The target was a bacterial ATP phosphoribosyltransferase, the enzyme that begins histidine biosynthesis. Its site combined helices, strands and loops, and the binder was a 72-residue minibinder that met it with two helices. All structures and binding effects here are model predictions, and experiments might show something different.

Target sequence: MKKNLSIALPTGRLLKKIVELLKEKGILEEDYEKLSKSRKLIFERNGFRLILAKPFDIPIYVSRRAADLGIAGNDVIWERKEDVYEIADLGIGKCELVLAAPADKGLSFEKELLWGKKLGTKYPKIAEDFLNYQGIQMDIVKLYGSVEIAPLVNLVDVILDLKETGRTLKENNLVIIKTIAQVSARLIVNPVCYKNRTNEILEIASLLEGSETN

Starting binder sequence: EEDEEEEQEEKAIEYFEKQAKKFLKRFKKGKDSFGDYIEAIRLKKFFVDLEELAEEVSDEFLELLEEFEEFI

Structure prediction before any mutation:
Amino acid sequence: MKKNLSIALPTGRLLKKIVELLKEKGILEEDYEKLSKSRKLIFERNGFRLILAKPFDIPIYVSRRAADLGIAGNDVIWERKEDVYEIADLGIGKCELVLAAPADKGLSFEKELLWGKKLGTKYPKIAEDFLNYQGIQMDIVKLYGSVEIAPLVNLVDVILDLKETGRTLKENNLVIIKTIAQVSARLIVNPVCYKNRTNEILEIASLLEGSETN
Amino acid sequence: EEDEEEEQEEKAIEYFEKQAKKFLKRFKKGKDSFGDYIEAIRLKKFFVDLEELAEEVSDEFLELLEEFEEFI
Repeated sequence: MKKNLSIALPTGRLLKKIVELLKEKGILEEDYEKLSKSRKLIFERNGFRLILAKPFDIPIYVSRRAADLGIAGNDVIWERKEDVYEIADLGIGKCELVLAAPADKGLSFEKELLWGKKLGTKYPKIAEDFLNYQGIQMDIVKLYGSVEIAPLVNLVDVILDLKETGRTLKENNLVIIKTIAQVSARLIVNPVCYKNRTNEILEIASLLEGSETN
Repeated sequence: EEDEEEEQEEKAIEYFEKQAKKFLKRFKKGKDSFGDYIEAIRLKKFFVDLEELAEEVSDEFLELLEEFEEFI
């Protein structure tokens, strides 16, 4: 008996848009409001098993095959470094990973100005990869949230954080000194599941892929 | 039955070729060199695994993979 494919879905900021996409594509029948009132974290819909999990756990759910598929931002996927395949860009939850600093500090993206400075982020692995890629040495300070406050209270000199519109950064007198990556929700798959159920996985990838391409 | 599997395999290969072409166009534009570099590394692993799975891939697929590796 062929079992239903499971999809791990992230709670938090992306969930509403993901539910809207899944409803549009016929995988869910209810809207976000009805789904969010339920306390069930695992449920079946239209031949899929859906699992709600925290965003940063989605990659490990997929890599250890607690779920066959998952949806997560590439910021999470890249930070967690789990063994999964990214097979589609859903085109939702678009934002950027950026370096930002206080406007009044005169910092720019120049190696000699940044060398030895403190970089605050909730993405220490991405920060490490980026700094290695650029050949810049900075003191990475892991933060769990409210990253935009850190330079304002002199905890760090620069931050690496998500930017959607830039309004929050501007309201806190932070300027973007470098955009380092584009971020969007991605469909990931367990490598073994991909090999064993390739056609089904690719049909789902095609169904969920965003229409906004360059 | 075998025709359907062969058609699905061709469709799967075509999908990956499409993804590779999209990536190469964006990468050549140079909009986000670090992000593109990380995406290239991750996509390369995917294509290498696909090459091992397919009994046969097109010359175009192999040319795309080679071109892709030159950007890494």

The site ran from Ile126, Phe130, Tyr133 and Ile180, past Trp78 and the stretch from Asp83 to Ile87, to the region from Pro191 to Glu209. Below, residues numbered up to 72 belong to the binder, and higher numbers to the target. Each step mutated the working design, the best so far, and was compared with it.

F34L+Y37F, within the binder's second helix, was predicted to strongly disfavor binding. Phe34 had nestled among the target's Ile126, Asp129, Phe130, Tyr133 and Ile180, while Tyr37 leaned on Tyr133. The mutant had no reliable placement on the target. Leucine may have filled the largely hydrophobic pocket poorly, although Tyr37 lost its hydroxyl in the same step.

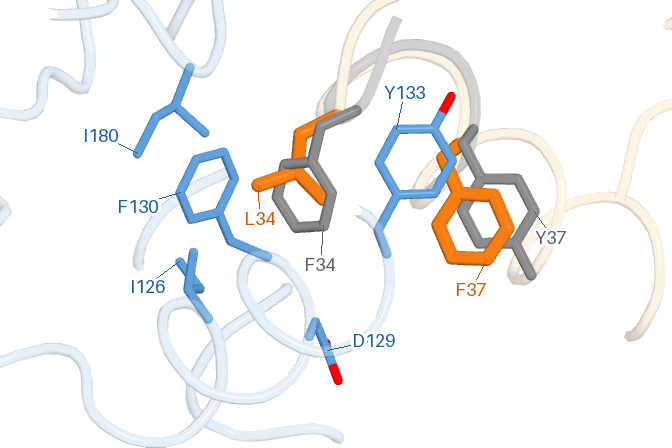
F34L+Y37F near Ile126, Phe130, Tyr133 and Ile180, with old side chains gray, new ones orange and target residues blue. Each close-up shows one of several predicted models, with close polar atoms joined by dashes; the description keeps to bonds found in a majority of the models.

With Q19K+R42A, the binder's predicted hold was about unchanged. Lys19 turned a hydrogen bond to the target's Glu209 into a salt bridge, while Lys22 lost its own bridge there. Ala42 gave up arginine's contact with Trp78, hydrogen bond to the Val84 backbone and salt bridge with Glu86. Why that cost so little was unclear.

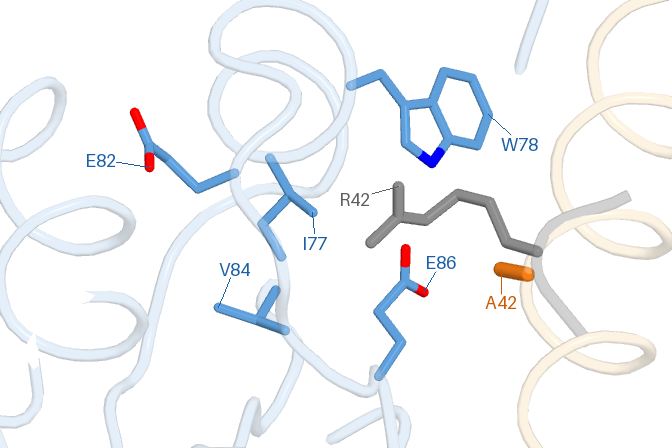
R42A beside the target's Trp78, Val84 and Glu86.

E9D+F16Y had no appreciable effect on modelled binding. Neither acid at binder position 9 touched the target consistently. Phe16 had rested against Tyr194 and Leu202; tyrosine stayed against Tyr194 and hydrogen-bonded to it but left Leu202, perhaps an even trade.

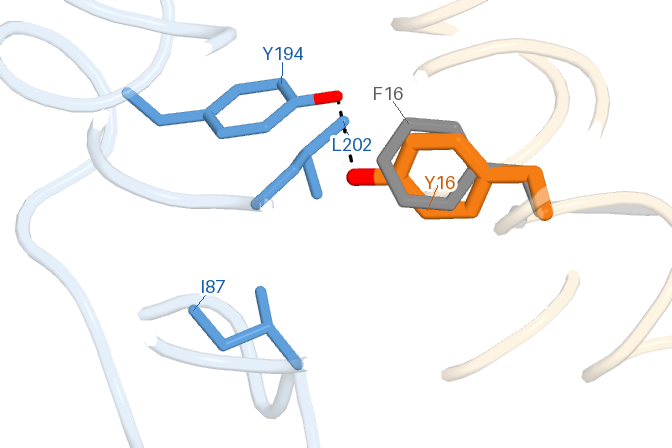
F16Y with the target's Ile87, Tyr194 and Leu202.

R26E+F34A was predicted to leave the binder binding far less tightly. Arg26 had only grazed the target's Asn214, whereas alanine removed the whole ring from the pocket around Phe130. Again no dependable complex emerged, and the missing ring was the likelier cause.

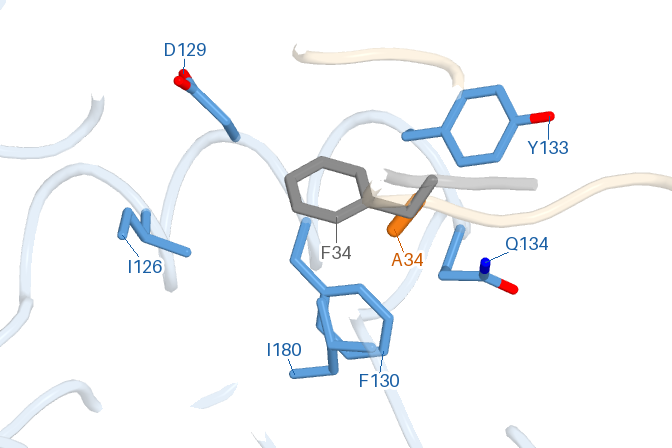
F34A among the target's Ile126, Phe130, Tyr133 and Ile180.

In this binder, F16Y+L53I scarcely altered predicted binding. This time Tyr16 lay against the target's Ile87 and Tyr194, without the hydrogen bond. Ile53 touched Lys195 as leucine had, consistent with an exchange of similar hydrophobic side chains.

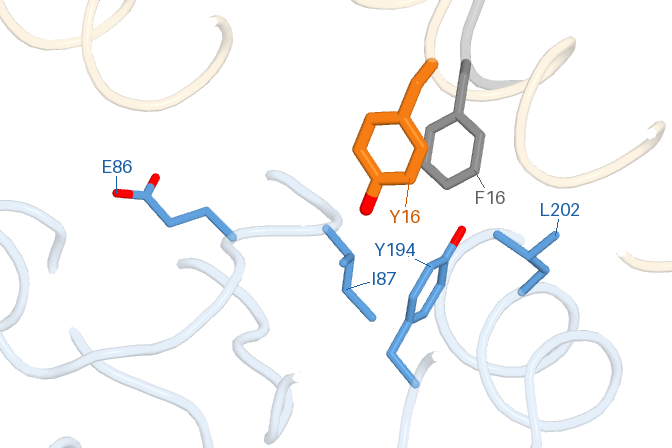
F16Y near the target's Ile87, Tyr194 and Leu202.

R26L+F34A was predicted to be highly detrimental. With leucine rather than glutamate at the binder's peripheral position 26, there was still no trustworthy placement. All three designs lacking Phe34 had now behaved alike, suggesting that its large, flat ring anchored the binder.

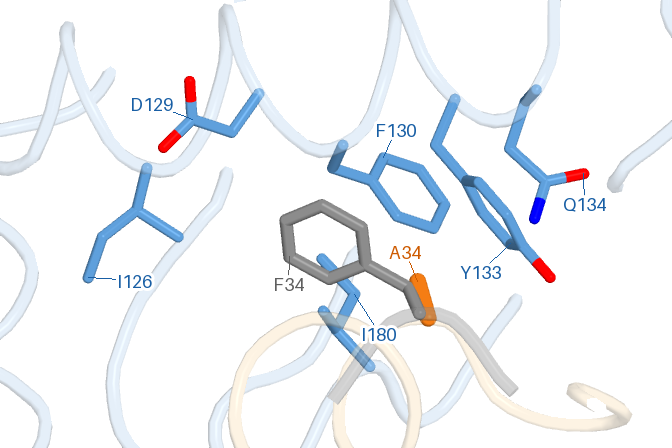
F34A facing the target's Ile126, Asp129, Phe130 and Tyr133.

R26N+E39M had a roughly neutral influence on computed binding. Asn26 made no lasting contact, so Arg26 appeared dispensable. Met39 retained glutamate's contact with the target's Trp78 and added Glu86, possibly offsetting the lost salt bridge to Arg186. Elsewhere, the binder's Asp49 sat close to the like-charged Asp83.

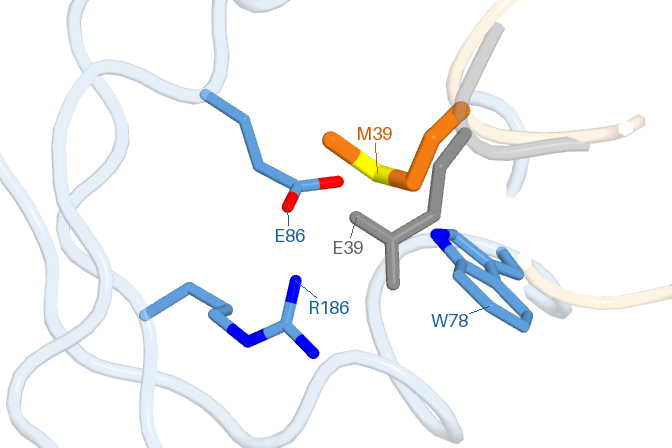
E39M with the target's Trp78, Glu86 and Arg186.

With A12V+Q19M, the modelled hold stayed much the same. Ala12 had brushed the target's Thr198 and Leu202, and the larger valine settled against Thr198. Met19 lost the hydrogen bond to Glu209 and only skimmed Glu86 and Ile87. A small gain may have balanced a small loss.

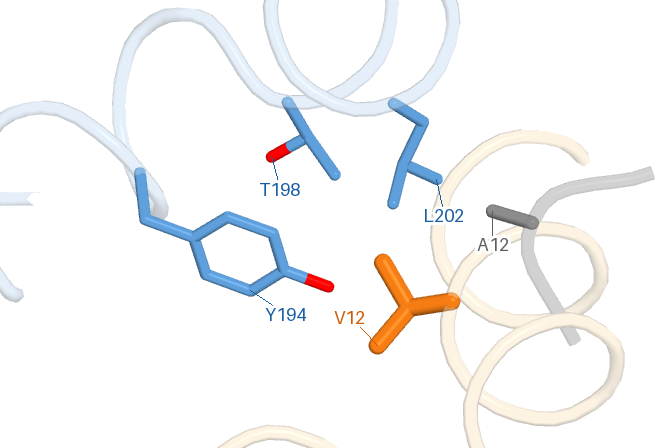
A12V near the target's Tyr194, Thr198 and Leu202.

Q8Y+Y15N showed essentially no predicted effect. Tyr8 made less contact with the target's Asn199 than glutamine had. Asn15 still reached Leu202 but lacked tyrosine's hydrogen bond to the Ile87 backbone, so that bond seemed nonessential.

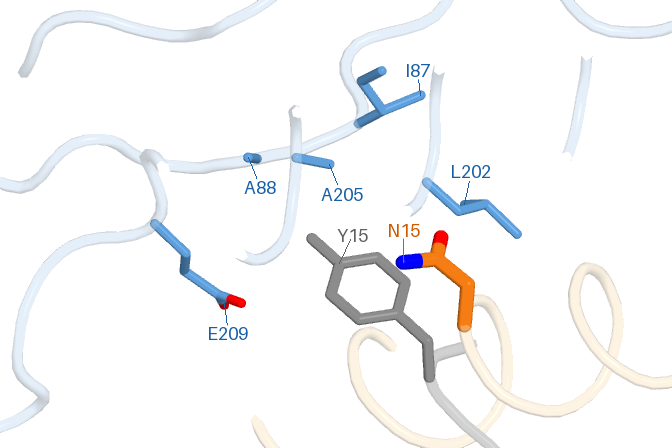
Y15N beside the target's Ile87, Leu202 and Ala205.

Q8N+F16R was expected to leave the binder binding about as tightly. Asn8 lay against the target's Thr198 as well as Asn199. Arg16 exchanged the ring's packing on Tyr194 and Leu202 for glancing contacts with Tyr85 and Tyr194, suggesting that this ring contributed little.

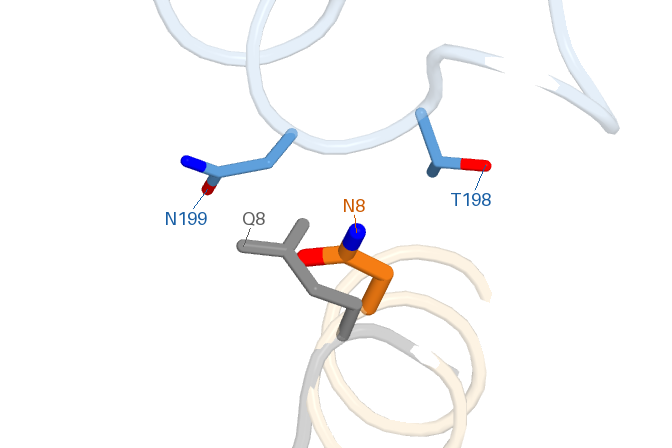
Q8N by the target's Thr198 and Asn199, with the old binder superimposed on the new pose.

F16G+K22R did not noticeably alter predicted binding either. Gly16 lost steady contact with the target, while the binder's Ala12 gained a backbone hydrogen bond to Tyr194. Arg22, with its broad charged tip, bridged both Glu209 and Glu212, where lysine had reached only Glu209. These gains may have compensated. The starting sequence remained the working design.

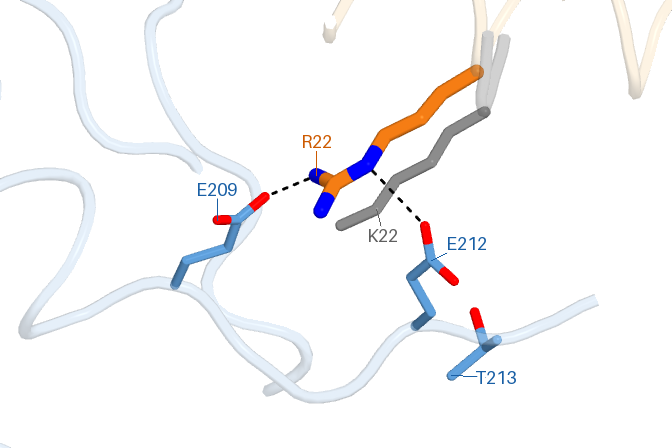
K22R with the target's Glu209 and Glu212.

Applied to this binder, F46N+D49R was predicted to be highly beneficial. Asp49 had touched and hydrogen-bonded to the target's Tyr85. Arg49 lay along Asp83, Tyr85 and Pro191 and formed a salt bridge with Asp83, plausibly helping by replacing a negative charge with a positive one near that acid. Asn46 kept only Tyr85 of phenylalanine's partners, losing Ile87 and Tyr194.

The binder's Ala12 also gained contacts with Tyr194 and Thr198, while Lys22, Gly35 and Arg42 lost some of theirs. Neither mutation was tested alone, so the credit belonged to the pair, which entered the working design.

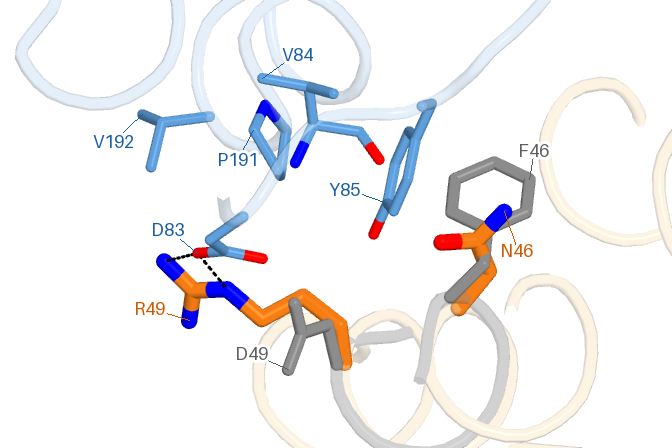
F46N+D49R by the target's Asp83, Tyr85 and Pro191, with the old binder superimposed on the new pose.

Y37V+L53E strongly disfavored binding in the prediction. Val37 still touched the target's Tyr133, though without a ring. In the working design, Leu53 had rested on Pro191 and Val192 and made a backbone hydrogen bond to Lys195; Glu53 merely brushed Lys195. A charged side chain probably suited that nonpolar patch poorly, but valine may have shared the blame.

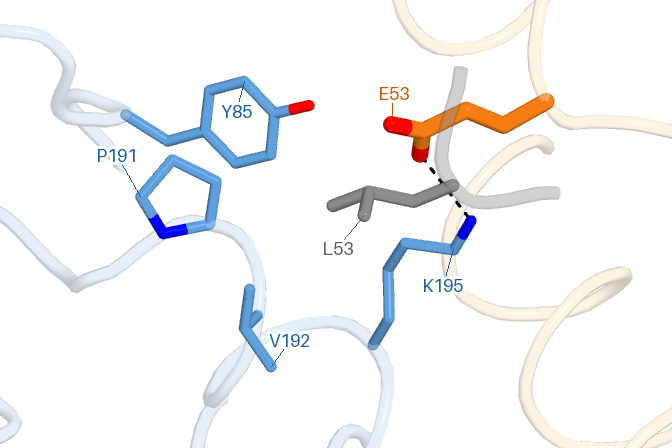
L53E near the target's Pro191, Val192 and Lys195.

With Q19L+I38M, the predicted hold tightened. Gln19 had by then lost steady contact, and leucine only grazed the target's Glu86 and Ile87. Met38 touched Trp78 and Asp129, as isoleucine had. These contacts did little to explain the gain, which may have come from neighbors settling: the binder's Phe16 gained Ile87, and Arg42 gained Ile77 and Trp78, though a few other contacts disappeared. Both mutations joined the working design.

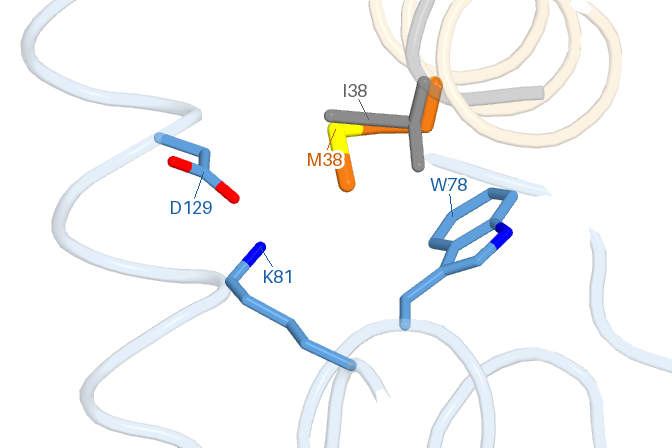
I38M with the target's Trp78, Lys81 and Asp129.

Q8L+K18R had no clear effect on modelled binding. Gln8 had been hydrogen-bonding to the backbone of the target's Lys195 and Asn196. Leucine could not, but kept the contact with Thr198, which apparently sufficed. Neither residue at binder position 18 engaged the target steadily.

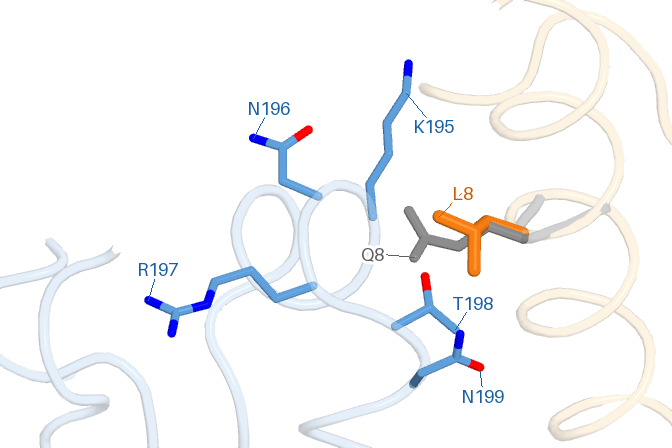
Q8L beside the target's Lys195, Asn196 and Thr198.

A12E+N46Q was predicted to leave the binder binding much less tightly. Glu12 stayed against the target's Tyr194 and gained a salt bridge with Lys195, but left Thr198, and Gln8 lost its hydrogen bonds. Asn46 had by then been hydrogen-bonding to the backbone of both Val84 and Glu86; the longer glutamine kept only the Glu86 bond. Either a poorly fitting amide or an acid at position 12 could have outweighed the new salt bridge.

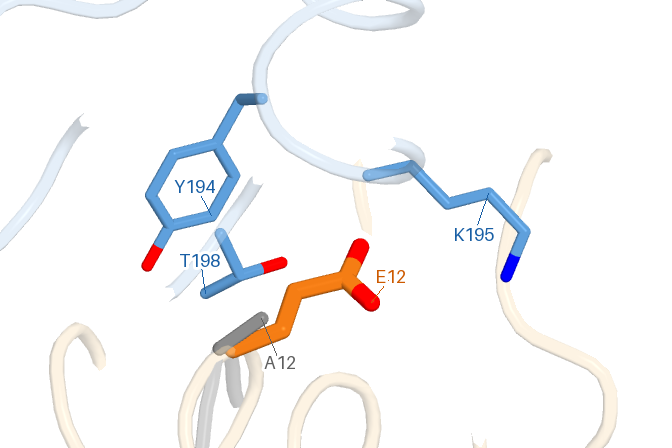
A12E with the target's Tyr194, Lys195 and Thr198.

In this binder, A12R+Y37W left computed binding about level. Arg12 kept alanine's contacts and added hydrogen bonds to the target's Thr198 and the Lys195 backbone, while Gln8 again lost its bonds. Trp37 covered Asp129 as well as Tyr133. Bulk at position 12 and the loss of Gln8's bonds therefore seemed insufficient to explain the previous step.

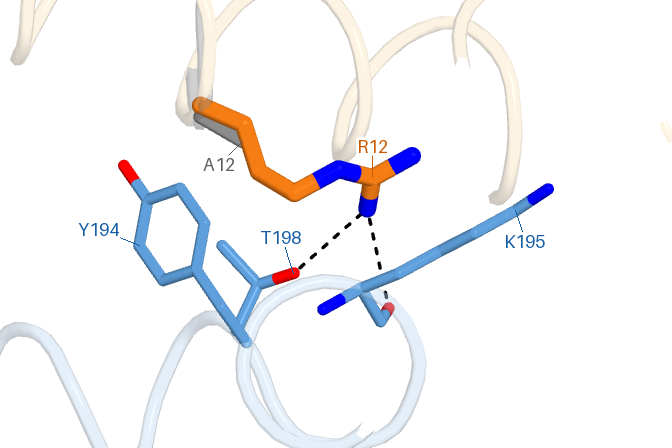
A12R among the target's Tyr194, Lys195 and Thr198.

Y37R+R49A was predicted to be very detrimental. Arg37 still touched the target's Tyr133. Ala49 met Tyr85 and Tyr194 but lost Pro191 and the salt bridge with Asp83; the binder shifted, and Gln8 lost its contacts. This fitted an important role for Arg49, although the ring at position 37 was removed too.

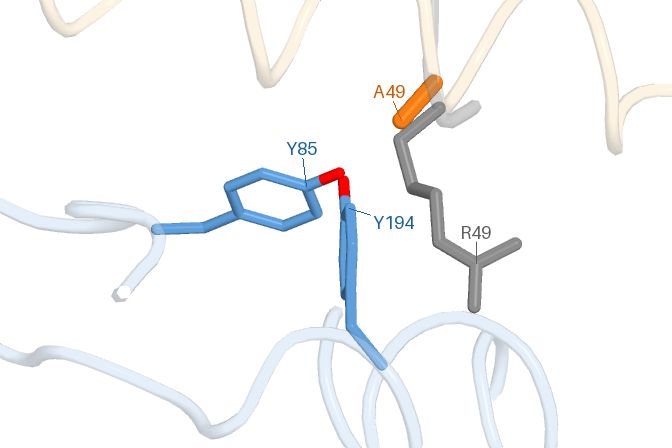
R49A by the target's Tyr85 and Tyr194, with the old binder superimposed on the new pose.

The best design overall carried Q19L+I38M+F46N+D49R. It was predicted to bind far better than the start, with a confidently modelled interface.

Final binder sequence: EEDEEEEQEEKAIEYFEKLAKKFLKRFKKGKDSFGDYMEAIRLKKNFVRLEELAEEVSDEFLELLEEFEEFI

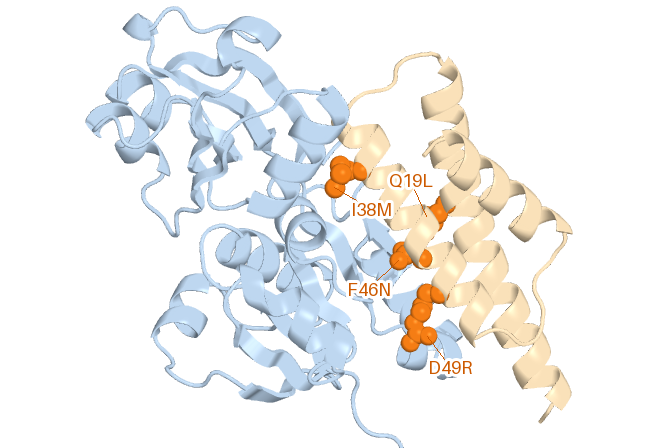
The final complex, with the target pale blue, the binder pale orange and side chains that differ from the start as orange spheres.

For this target, the predictions favored an interface carried mainly by the binder's second helix. They favored phenylalanine at 34, in the pocket around the target's Phe130, and the pairing of a short amide at 46, for the Val84 and Glu86 backbone, with arginine at 49, for Asp83. They also favored an aromatic ring at 37 against Tyr133, a hydrophobic residue at 53 by Pro191, and Met38 on Trp78 together with Leu19. Binder positions 8, 15 and 16 tolerated varied side chains.

The predictions argued most consistently against shrinking Phe34. They also cautioned against glutamate at 12 or 53, glutamine at 46, valine or arginine at 37, and alanine at 49, although each of these was seen only alongside another mutation.